The binder, a nanobody (VHH), covered a mostly helical surface of a response regulator receiver protein from Rubinisphaera. This surface mixed hydrophobic side chains with arginines and histidines and extended onto a neighboring loop. All structures, and every gain, loss or tie described here, came from computation rather than measurement.

Target sequence: MARILIVDDEPIYRRCLEHALSRHGYEVDLADAPASAVESVLRSNPDLMICDWCLGAGVTGLDVRNALADVSLKSIAITGMTDLSLLEQASDAFDSLLFKPFTIEQLLKLVDSMLAEGSNKIADNVIVESTGTTE

Starting nanobody: QVQLVESGGGLVQAGGSLRLSCAASRSSGILLYMGWYRQAPGKQRELVADIAAVGLIYYADSVKGRFTIARDNAKNTAYLQMNSLKPEDTAVYYCNADFYGSGSYELWGQGTQVTVSS

The two are predicted to dock like this:
Amino acid sequence: MARILIVDDEPIYRRCLEHALSRHGYEVDLADAPASAVESVLRSNPDLMICDWCLGAGVTGLDVRNALADVSLKSIAITGMTDLSLLEQASDAFDSLLFKPFTIEQLLKLVDSMLAEGSNKIADNVIVESTGTTE
Amino acid sequence: QVQLVESGGGLVQAGGSLRLSCAASRSSGILLYMGWYRQAPGKQRELVADIAAVGLIYYADSVKGRFTIARDNAKNTAYLQMNSLKPEDTAVYYCNADFYGSGSYELWGQGTQVTVSS
Repeated sequence: MARILIVDDEPIYRRCLEHALSRHGYEVDLADAPASAVESVLRSNPDLMICDWCLGAGVTGLDVRNALADVSLKSIAITGMTDLSLLEQASDAFDSLLFKPFTIEQLLKLVDSMLAEGSNKIADNVIVESTGTTE
Repeated sequence: QVQLVESGGGLVQAGGSLRLSCAASRSSGILLYMGWYRQAPGKQRELVADIAAVGLIYYADSVKGRFTIARDNAKNTAYLQMNSLKPEDTAVYYCNADFYGSGSYELWGQGTQVTVSS
């Protein structure tokens, strides 16, 4: 069962995203700021992070990504911004962007796609889990 | 003290329409979700549709394109418009609401019978 970290400073949005993902079979952890996001990653080692770009008080998803610079973690930024230079920052910092407004189906499709990225690539006769040490 | 008041069920012929409503009585927390589950005789209860305070909507595959959920946040009320009804939609429909405040809690309505005759 995949584990997803949601980073969003708005308590209502954070809980709504948690509800949507949980009923579709994901385990969900919540954070509201860069420090709590780092703490959550260290505690639970999530498979995917979904982070709202605007986290209030001048804090952005870039601050979260920079705090996790040494961690290999698939990531989605949620954004409603239209400034092209800011969009380039988000696109450079995160693996994917999800633009507001979006539907539950768009969210779930993107999440499924990102969690599946390695699976077709590992189409050899030996499944895999014993191989974390080899290449 | 918070109660869910449900209305709108009944008997309708296949192809017909019904509109369910569910209102949360005033007083506590922020209403995160409102929606409906249904339970047919001998079956497990299933989620039909819900709508979040922030506008995120879910529909079960069996009702997509036929049912529409909407929400009036000022009245803490949700509506389920049920069109093109089929006999397999026959069930007791339970309003469900999830609240956020000093703690999270969930409420259920008493249920509303919907019967679709062929």

Residues are numbered sequentially along each chain, without an antibody numbering scheme. Each round placed substitutions in the current lead, initially the starting nanobody, and was compared with that lead.

## Round 1: V54M

V54M, in CDR2, was predicted to weaken binding and was dropped. The binder's Val54 had rested against Ile12, Tyr13 and Cys16 of the target, whereas the variant could not be placed reliably. A long, flexible methionine may have suited this hydrophobic patch less well than a compact, branched residue.

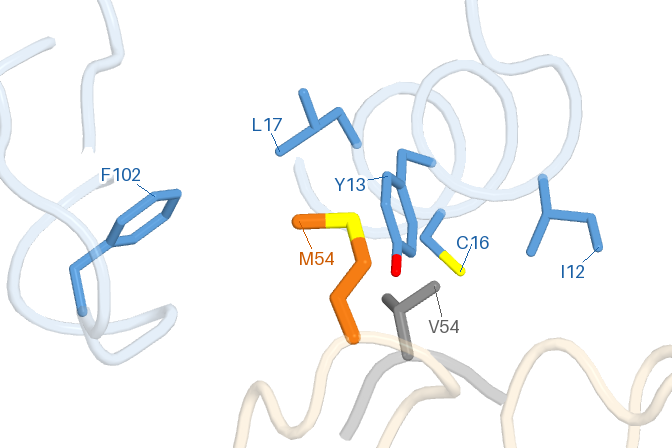
V54M near target Ile12, Tyr13 and Cys16, with the old side chain in gray, the new one in orange and target residues in blue. The close-ups each come from a single predicted structure, whose polar contacts are dashed; the text follows the consensus of the predictions, so the two can differ.

## Round 2: L32I and V54I

With L32I in CDR1 and V54I in CDR2, the design ranked better and became the current lead. Ile32 kept the leucine's contacts with target Arg15 and Cys16 and added Ile12, while Ile54 retained Tyr13 and Cys16 but released Ile12. The binder's Leu56 also reached target Thr103, and its Ser104 formed a hydrogen bond to Arg15. The isoleucines may have shared the hydrophobic surface more effectively, although neither could be credited alone.

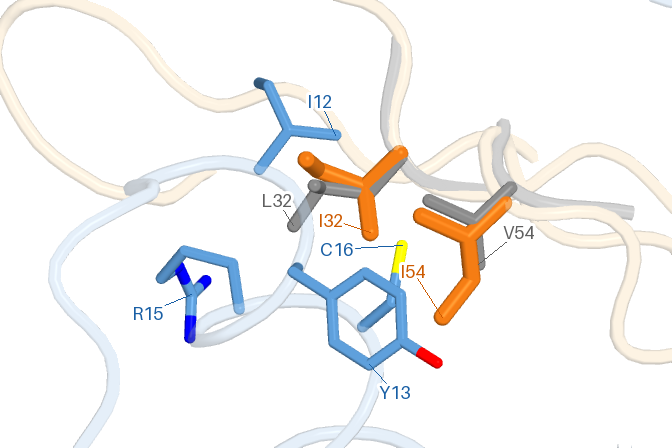
L32I and V54I beside target Ile12, Tyr13, Arg15 and Cys16, with the old binder laid onto the new pose.

## Round 3: N96P

The N96P variant was expected to be a much weaker binder. Asn96, at the base of the binder's CDR3, had made no lasting contact with the target, yet the proline variant had no dependable binding pose. Proline restricts the backbone and lacks an amide hydrogen, so it may have disturbed the strand supporting the loop.

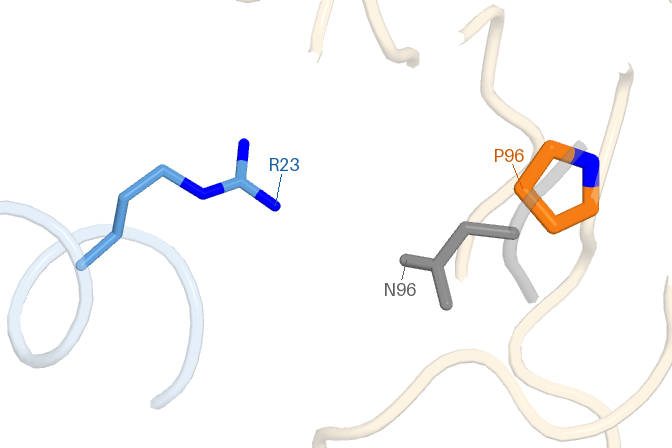
N96P, shown with target Arg23.

## Round 4: A52T and G103Y

Combining A52T in CDR2 with G103Y in CDR3 left the ranking about the same, and neither was kept. Thr52 touched target Cys16 just as the alanine had, and binder position 103 made no persistent contact as glycine or tyrosine. The binder's Tyr100 gained a contact with target Ile12 without evident benefit.

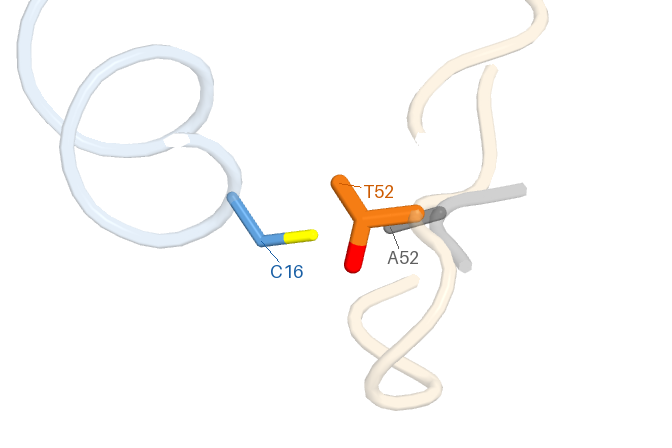
A52T next to target Cys16.

## Round 5: L56D

L56D in CDR2 was predicted to weaken binding sharply. The binder's Leu56 had lain against Phe102 and Thr103 in the target loop, and with aspartate no convincing complex emerged. The likely cause was the exchange of a hydrophobic side chain for a short, charged one that is costly to bury beside an aromatic ring.

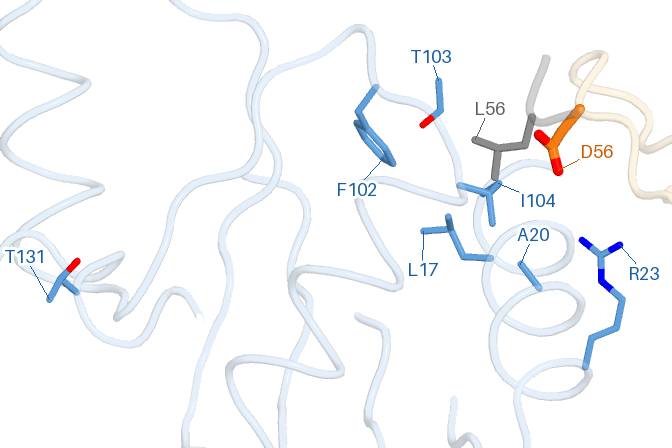
L56D among target residues including Leu17, Ala20, Phe102, Thr103 and Ile104.

## Round 6: I32R and L56E

The variant carrying I32R and L56E ranked far worse. The binder's Ile32 had contacted target Ile12, Arg15 and Cys16, and Leu56 had covered the target loop; with both charged, the pose became uncertain. Arg32 could have been repelled by Arg15, but glutamate at position 56 might have been damaging enough by itself, as aspartate had been.

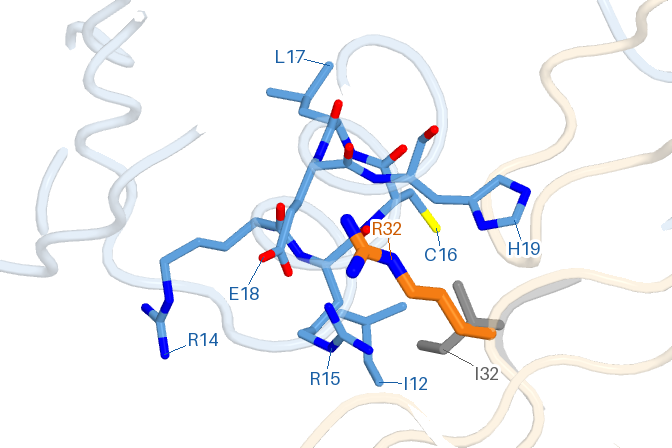
I32R near target Ile12, Arg15, Cys16 and His19, with the variant laid onto the earlier design's pose.

## Round 7: Y33H and I54L

Y33H in CDR1, together with I54L, gave a design expected to be a far weaker binder. The binder's Tyr33 had leaned on target His19, and Ile54 on Tyr13 and Cys16, but no trustworthy arrangement was found for the variant. Either the smaller, more polar ring or the shifted branch point of leucine could have spoiled the fit.

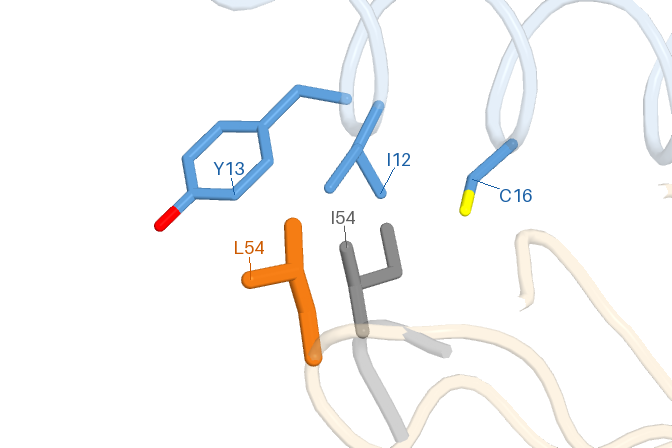
I54L beside target Ile12, Tyr13 and Cys16.

## Round 8: G55L

G55L ranked far worse. The binder's Gly55 had no stable target contact, but it lay in the CDR2 turn between Ile54 and Leu56, which both did. The variant could not be positioned with confidence, possibly because the turn needed a backbone conformation that glycine adopts more readily than leucine.

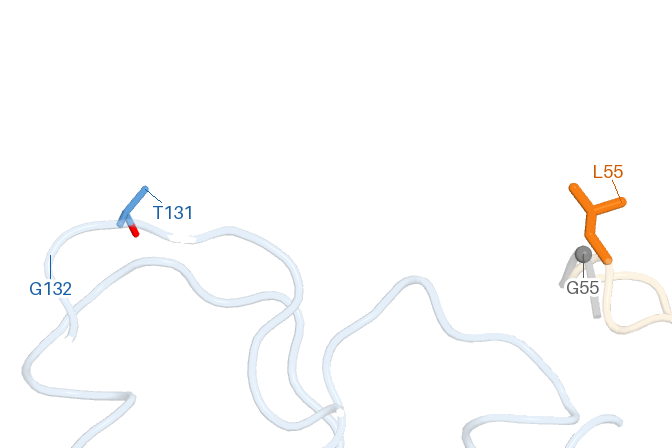
G55L, shown with target Thr131 and Gly132.

## Round 9: A53L

A weaker binder was expected from A53L in CDR2. Ala53 had grazed target Ile12 and Cys16, and the larger leucine only brushed Ile12. The binder's Tyr58 and Asp98 gained contacts with target Ile104 and His19, respectively, but its Ile32 lost Cys16 and its Tyr100 lost Pro11. The added bulk appeared to shift the binder without filling useful space.

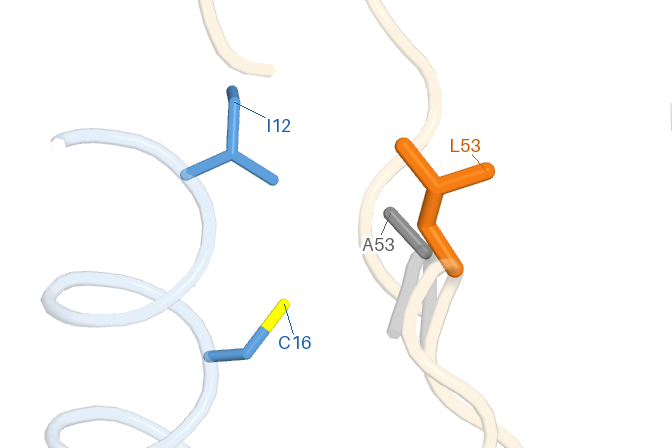
A53L near target Ile12 and Cys16.

## Round 10: D98Y and S104T

Two CDR3 substitutions, D98Y and S104T, were together predicted to weaken binding. Tyr98 settled against target His19, whereas the aspartate had lightly touched Arg15. The binder's Thr104 only skimmed Arg15, without the serine's hydrogen bond, and its Ile32 lost target Ile12. Giving up a negative charge and a hydrogen bond near the arginine may have outweighed the new aromatic contact.

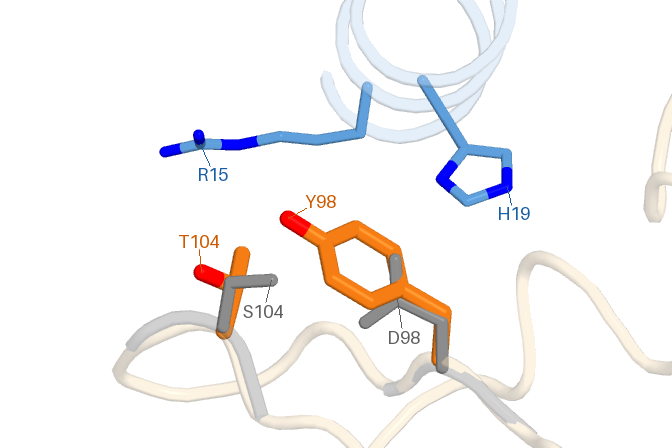
D98Y and S104T with target Arg15 and His19.

## Round 11: L56T

L56T ranked far worse. The leucine's contacts with target Phe102 and Thr103 gave way to an unresolved pose. Because threonine is uncharged, charge alone could not explain the losses at this binder position. Aspartate, glutamate and threonine are all polar, which suggested a need for leucine's hydrophobic bulk.

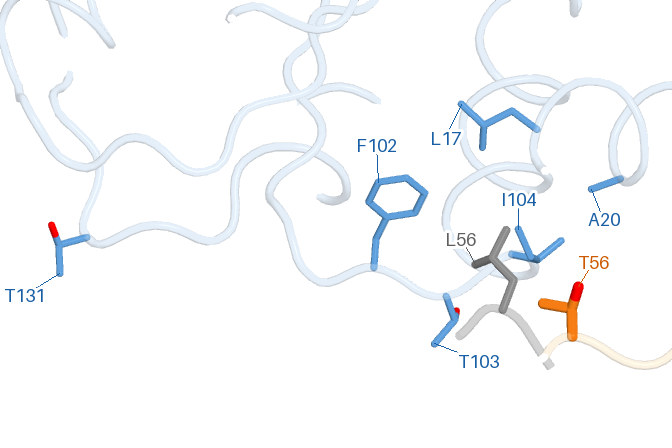
L56T among target residues including Ala20, Phe102, Thr103 and Ile104.

## Round 12: G29L and G103Y

G29L in CDR1 and G103Y in CDR3 were jointly predicted to strengthen binding, and both entered the current lead. Neither binder position touched the target consistently, before or after. The binder's Tyr100 gained target Ile12, while its Ile32 lost that contact, although it reappeared in later models. These contacts did not explain the gain; replacing flexible glycines may have steadied the loops.

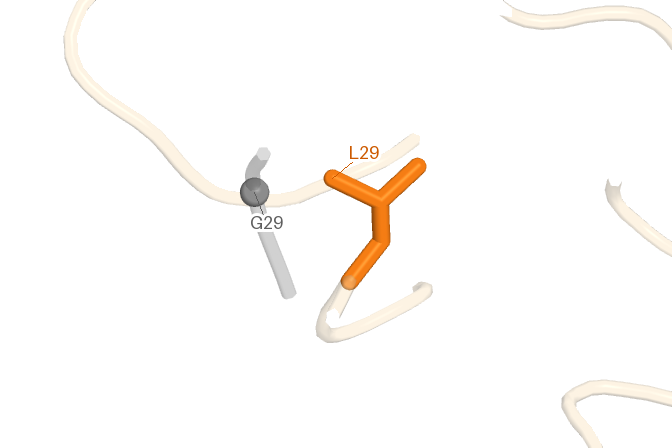
G29L, with the old binder laid onto the new pose and no target residue close enough to be drawn.

## Round 13: A52T

A52T, this time alone, ranked far better and was carried forward. Where the binder's Ala52 had touched only target Cys16, threonine also reached His19. The binder's Asp50 closed against His19 too, and Leu56 gained target Ala20 and Ile104, suggesting that CDR2 sat more snugly along the helix. The same substitution had brought no gain alongside G103Y in round 4, when Leu29 was absent, so its benefit apparently depended on the surrounding sequence.

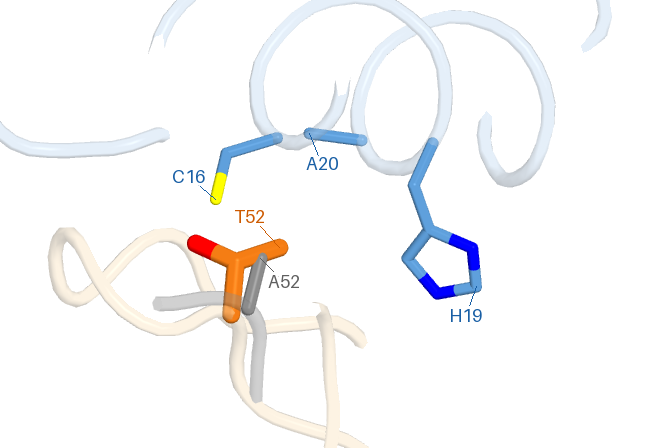
A52T beside target Cys16, His19 and Ala20, with the old binder laid onto the new pose.

## Round 14: Y33S and T52V

Pairing Y33S with T52V was predicted to weaken binding greatly. Ser33 stayed against target His19 and hydrogen-bonded to it, while Val52 kept Cys16 but lost His19. The binder's Ile32 and Asp98 newly engaged His19, and its Asn96 bonded to Arg23. However, close contacts were lost from binder Leu47 to Arg23, Asp50 to His19 and Leu56 to Ala20. The new hydrogen bonds apparently could not make up for removing the tyrosine ring, the threonine hydroxyl or both.

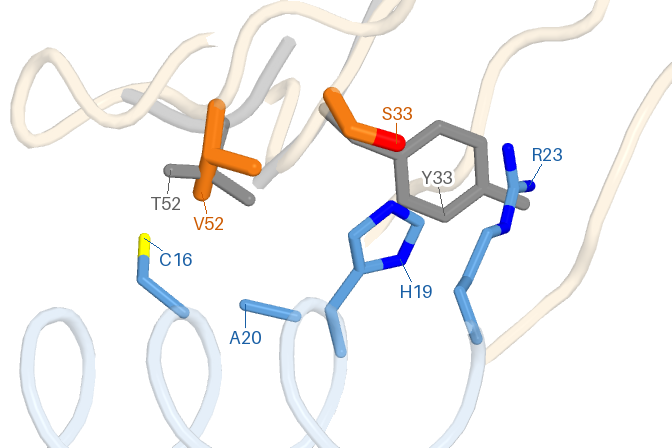
Y33S and T52V with target Cys16, His19, Ala20 and Arg23.

## Round 15: I32D

The I32D variant ranked worse. Aspartate formed a salt bridge with target Arg15 but gave up the isoleucine's contacts with Ile12 and Cys16. The binder's Tyr100 also left target Pro11 and Ile12, although its Ala53 moved against Ile12. An ion pair at the surface seemed to be worth less than the hydrophobic coverage it displaced.

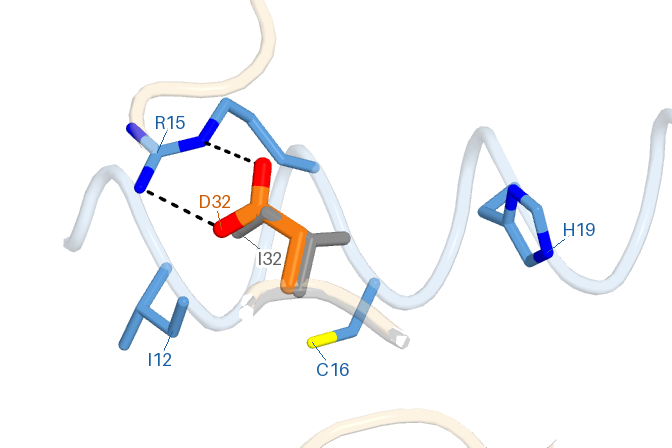
I32D near target Ile12, Arg15, Cys16 and His19.

## Round 16: I32P

I32P was expected to make the nanobody a weaker binder. Of the isoleucine's target partners, proline kept Arg15 and lost Ile12 and Cys16, and the binder's Ile30 also came away from Ile12. Nonpolar character was apparently not enough: the ring probably lacked reach and may have reshaped CDR1.

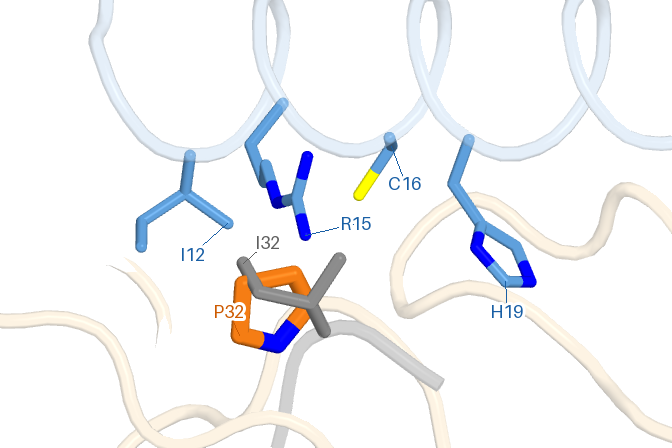
I32P near target Ile12, Arg15, Cys16 and His19.

## Round 17: A53Y and Y58Q

With A53Y and Y58Q in CDR2, the design ranked far worse. Tyr53 pressed against target Ile12, which the alanine had only grazed. Gln58 preserved the tyrosine's contacts with target Arg23 and His24 and added a hydrogen bond to His24. Yet the binder's Thr52 lost target His19, and its Leu56 lost Ile104. Bulk at position 53, as in round 9, or removal of the ring at 58 may have unseated the loop.

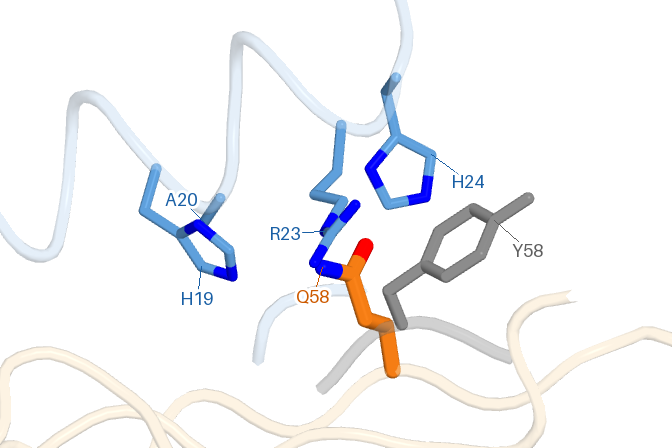
Y58Q with target His19, Ala20, Arg23 and His24.

## Round 18: D50E and I54L

D50E and I54L, both in CDR2, were predicted to weaken binding substantially. Glu50 maintained the aspartate's hydrogen bond and contact with target His19 but not its salt bridge to Arg23, while Leu54 still touched Tyr13 and Cys16. The binder's Tyr37 and Asn96 gained interactions with Arg23, and Tyr58 moved from Arg23 to target Ile104. Binder Thr52 lost His19, and Leu56 lost Ala20. The longer acid may have misaligned this network, but I54L, also present in round 7, could have contributed.

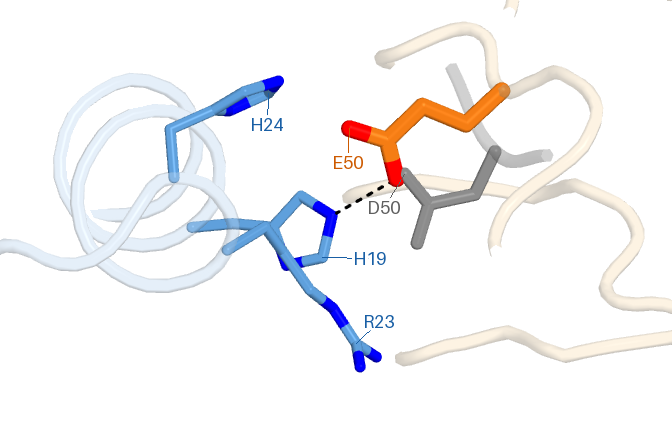
D50E with target His19, Arg23 and His24.

## Final design

The best design overall came from round 13 and carried G29L, L32I, A52T, V54I and G103Y. It ranked far better than the starting nanobody, and its interface was predicted with confidence.

Final nanobody: QVQLVESGGGLVQAGGSLRLSCAASRSSLILIYMGWYRQAPGKQRELVADITAIGLIYYADSVKGRFTIARDNAKNTAYLQMNSLKPEDTAVYYCNADFYGSYSYELWGQGTQVTVSS

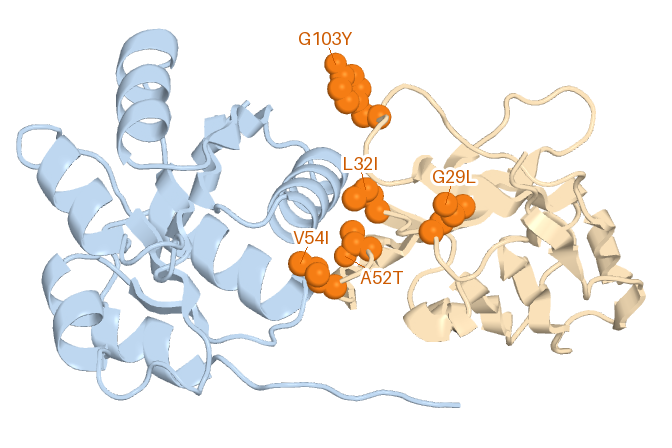
The final complex, with the target in pale blue, the binder in pale orange and side chains that differ from the start as orange spheres.

## What the predictions favored

At one end of the target helix, the predictions favored hydrophobic coverage of Pro11, Ile12, Tyr13 and Cys16, supplied by the binder's Ile30, Ile32, Ile54 and Tyr100. Designs with isoleucine at binder positions 32 and 54 fared best. Toward the target loop, position 56 appeared to need a sizable hydrophobic side chain, with leucine covering Ala20, Phe102 and Ile104.

Farther along the helix, the preferred design combined polar groups with close packing. The binder's short, acidic Asp50 hydrogen-bonded to target His19 and formed a salt bridge with Arg23, while its small, hydroxyl-bearing Thr52 spanned Cys16 and His19. Binder Tyr33 lay against His19, Tyr58 against Arg23 and His24, and the framework residues Tyr37 and Leu47 flanked Arg23. The tyrosines at 33 and 58 were replaced only alongside other substitutions, so their individual importance remained uncertain.

Away from direct contact, the predictions favored keeping binder Gly55 and the pair of Leu29 and Tyr103. They disfavored polar residues at binder position 56, bulk at 53, methionine at 54, aspartate or proline at 32, and proline at 96. They also argued against gaining a hydrogen bond or salt bridge at the expense of existing hydrophobic packing.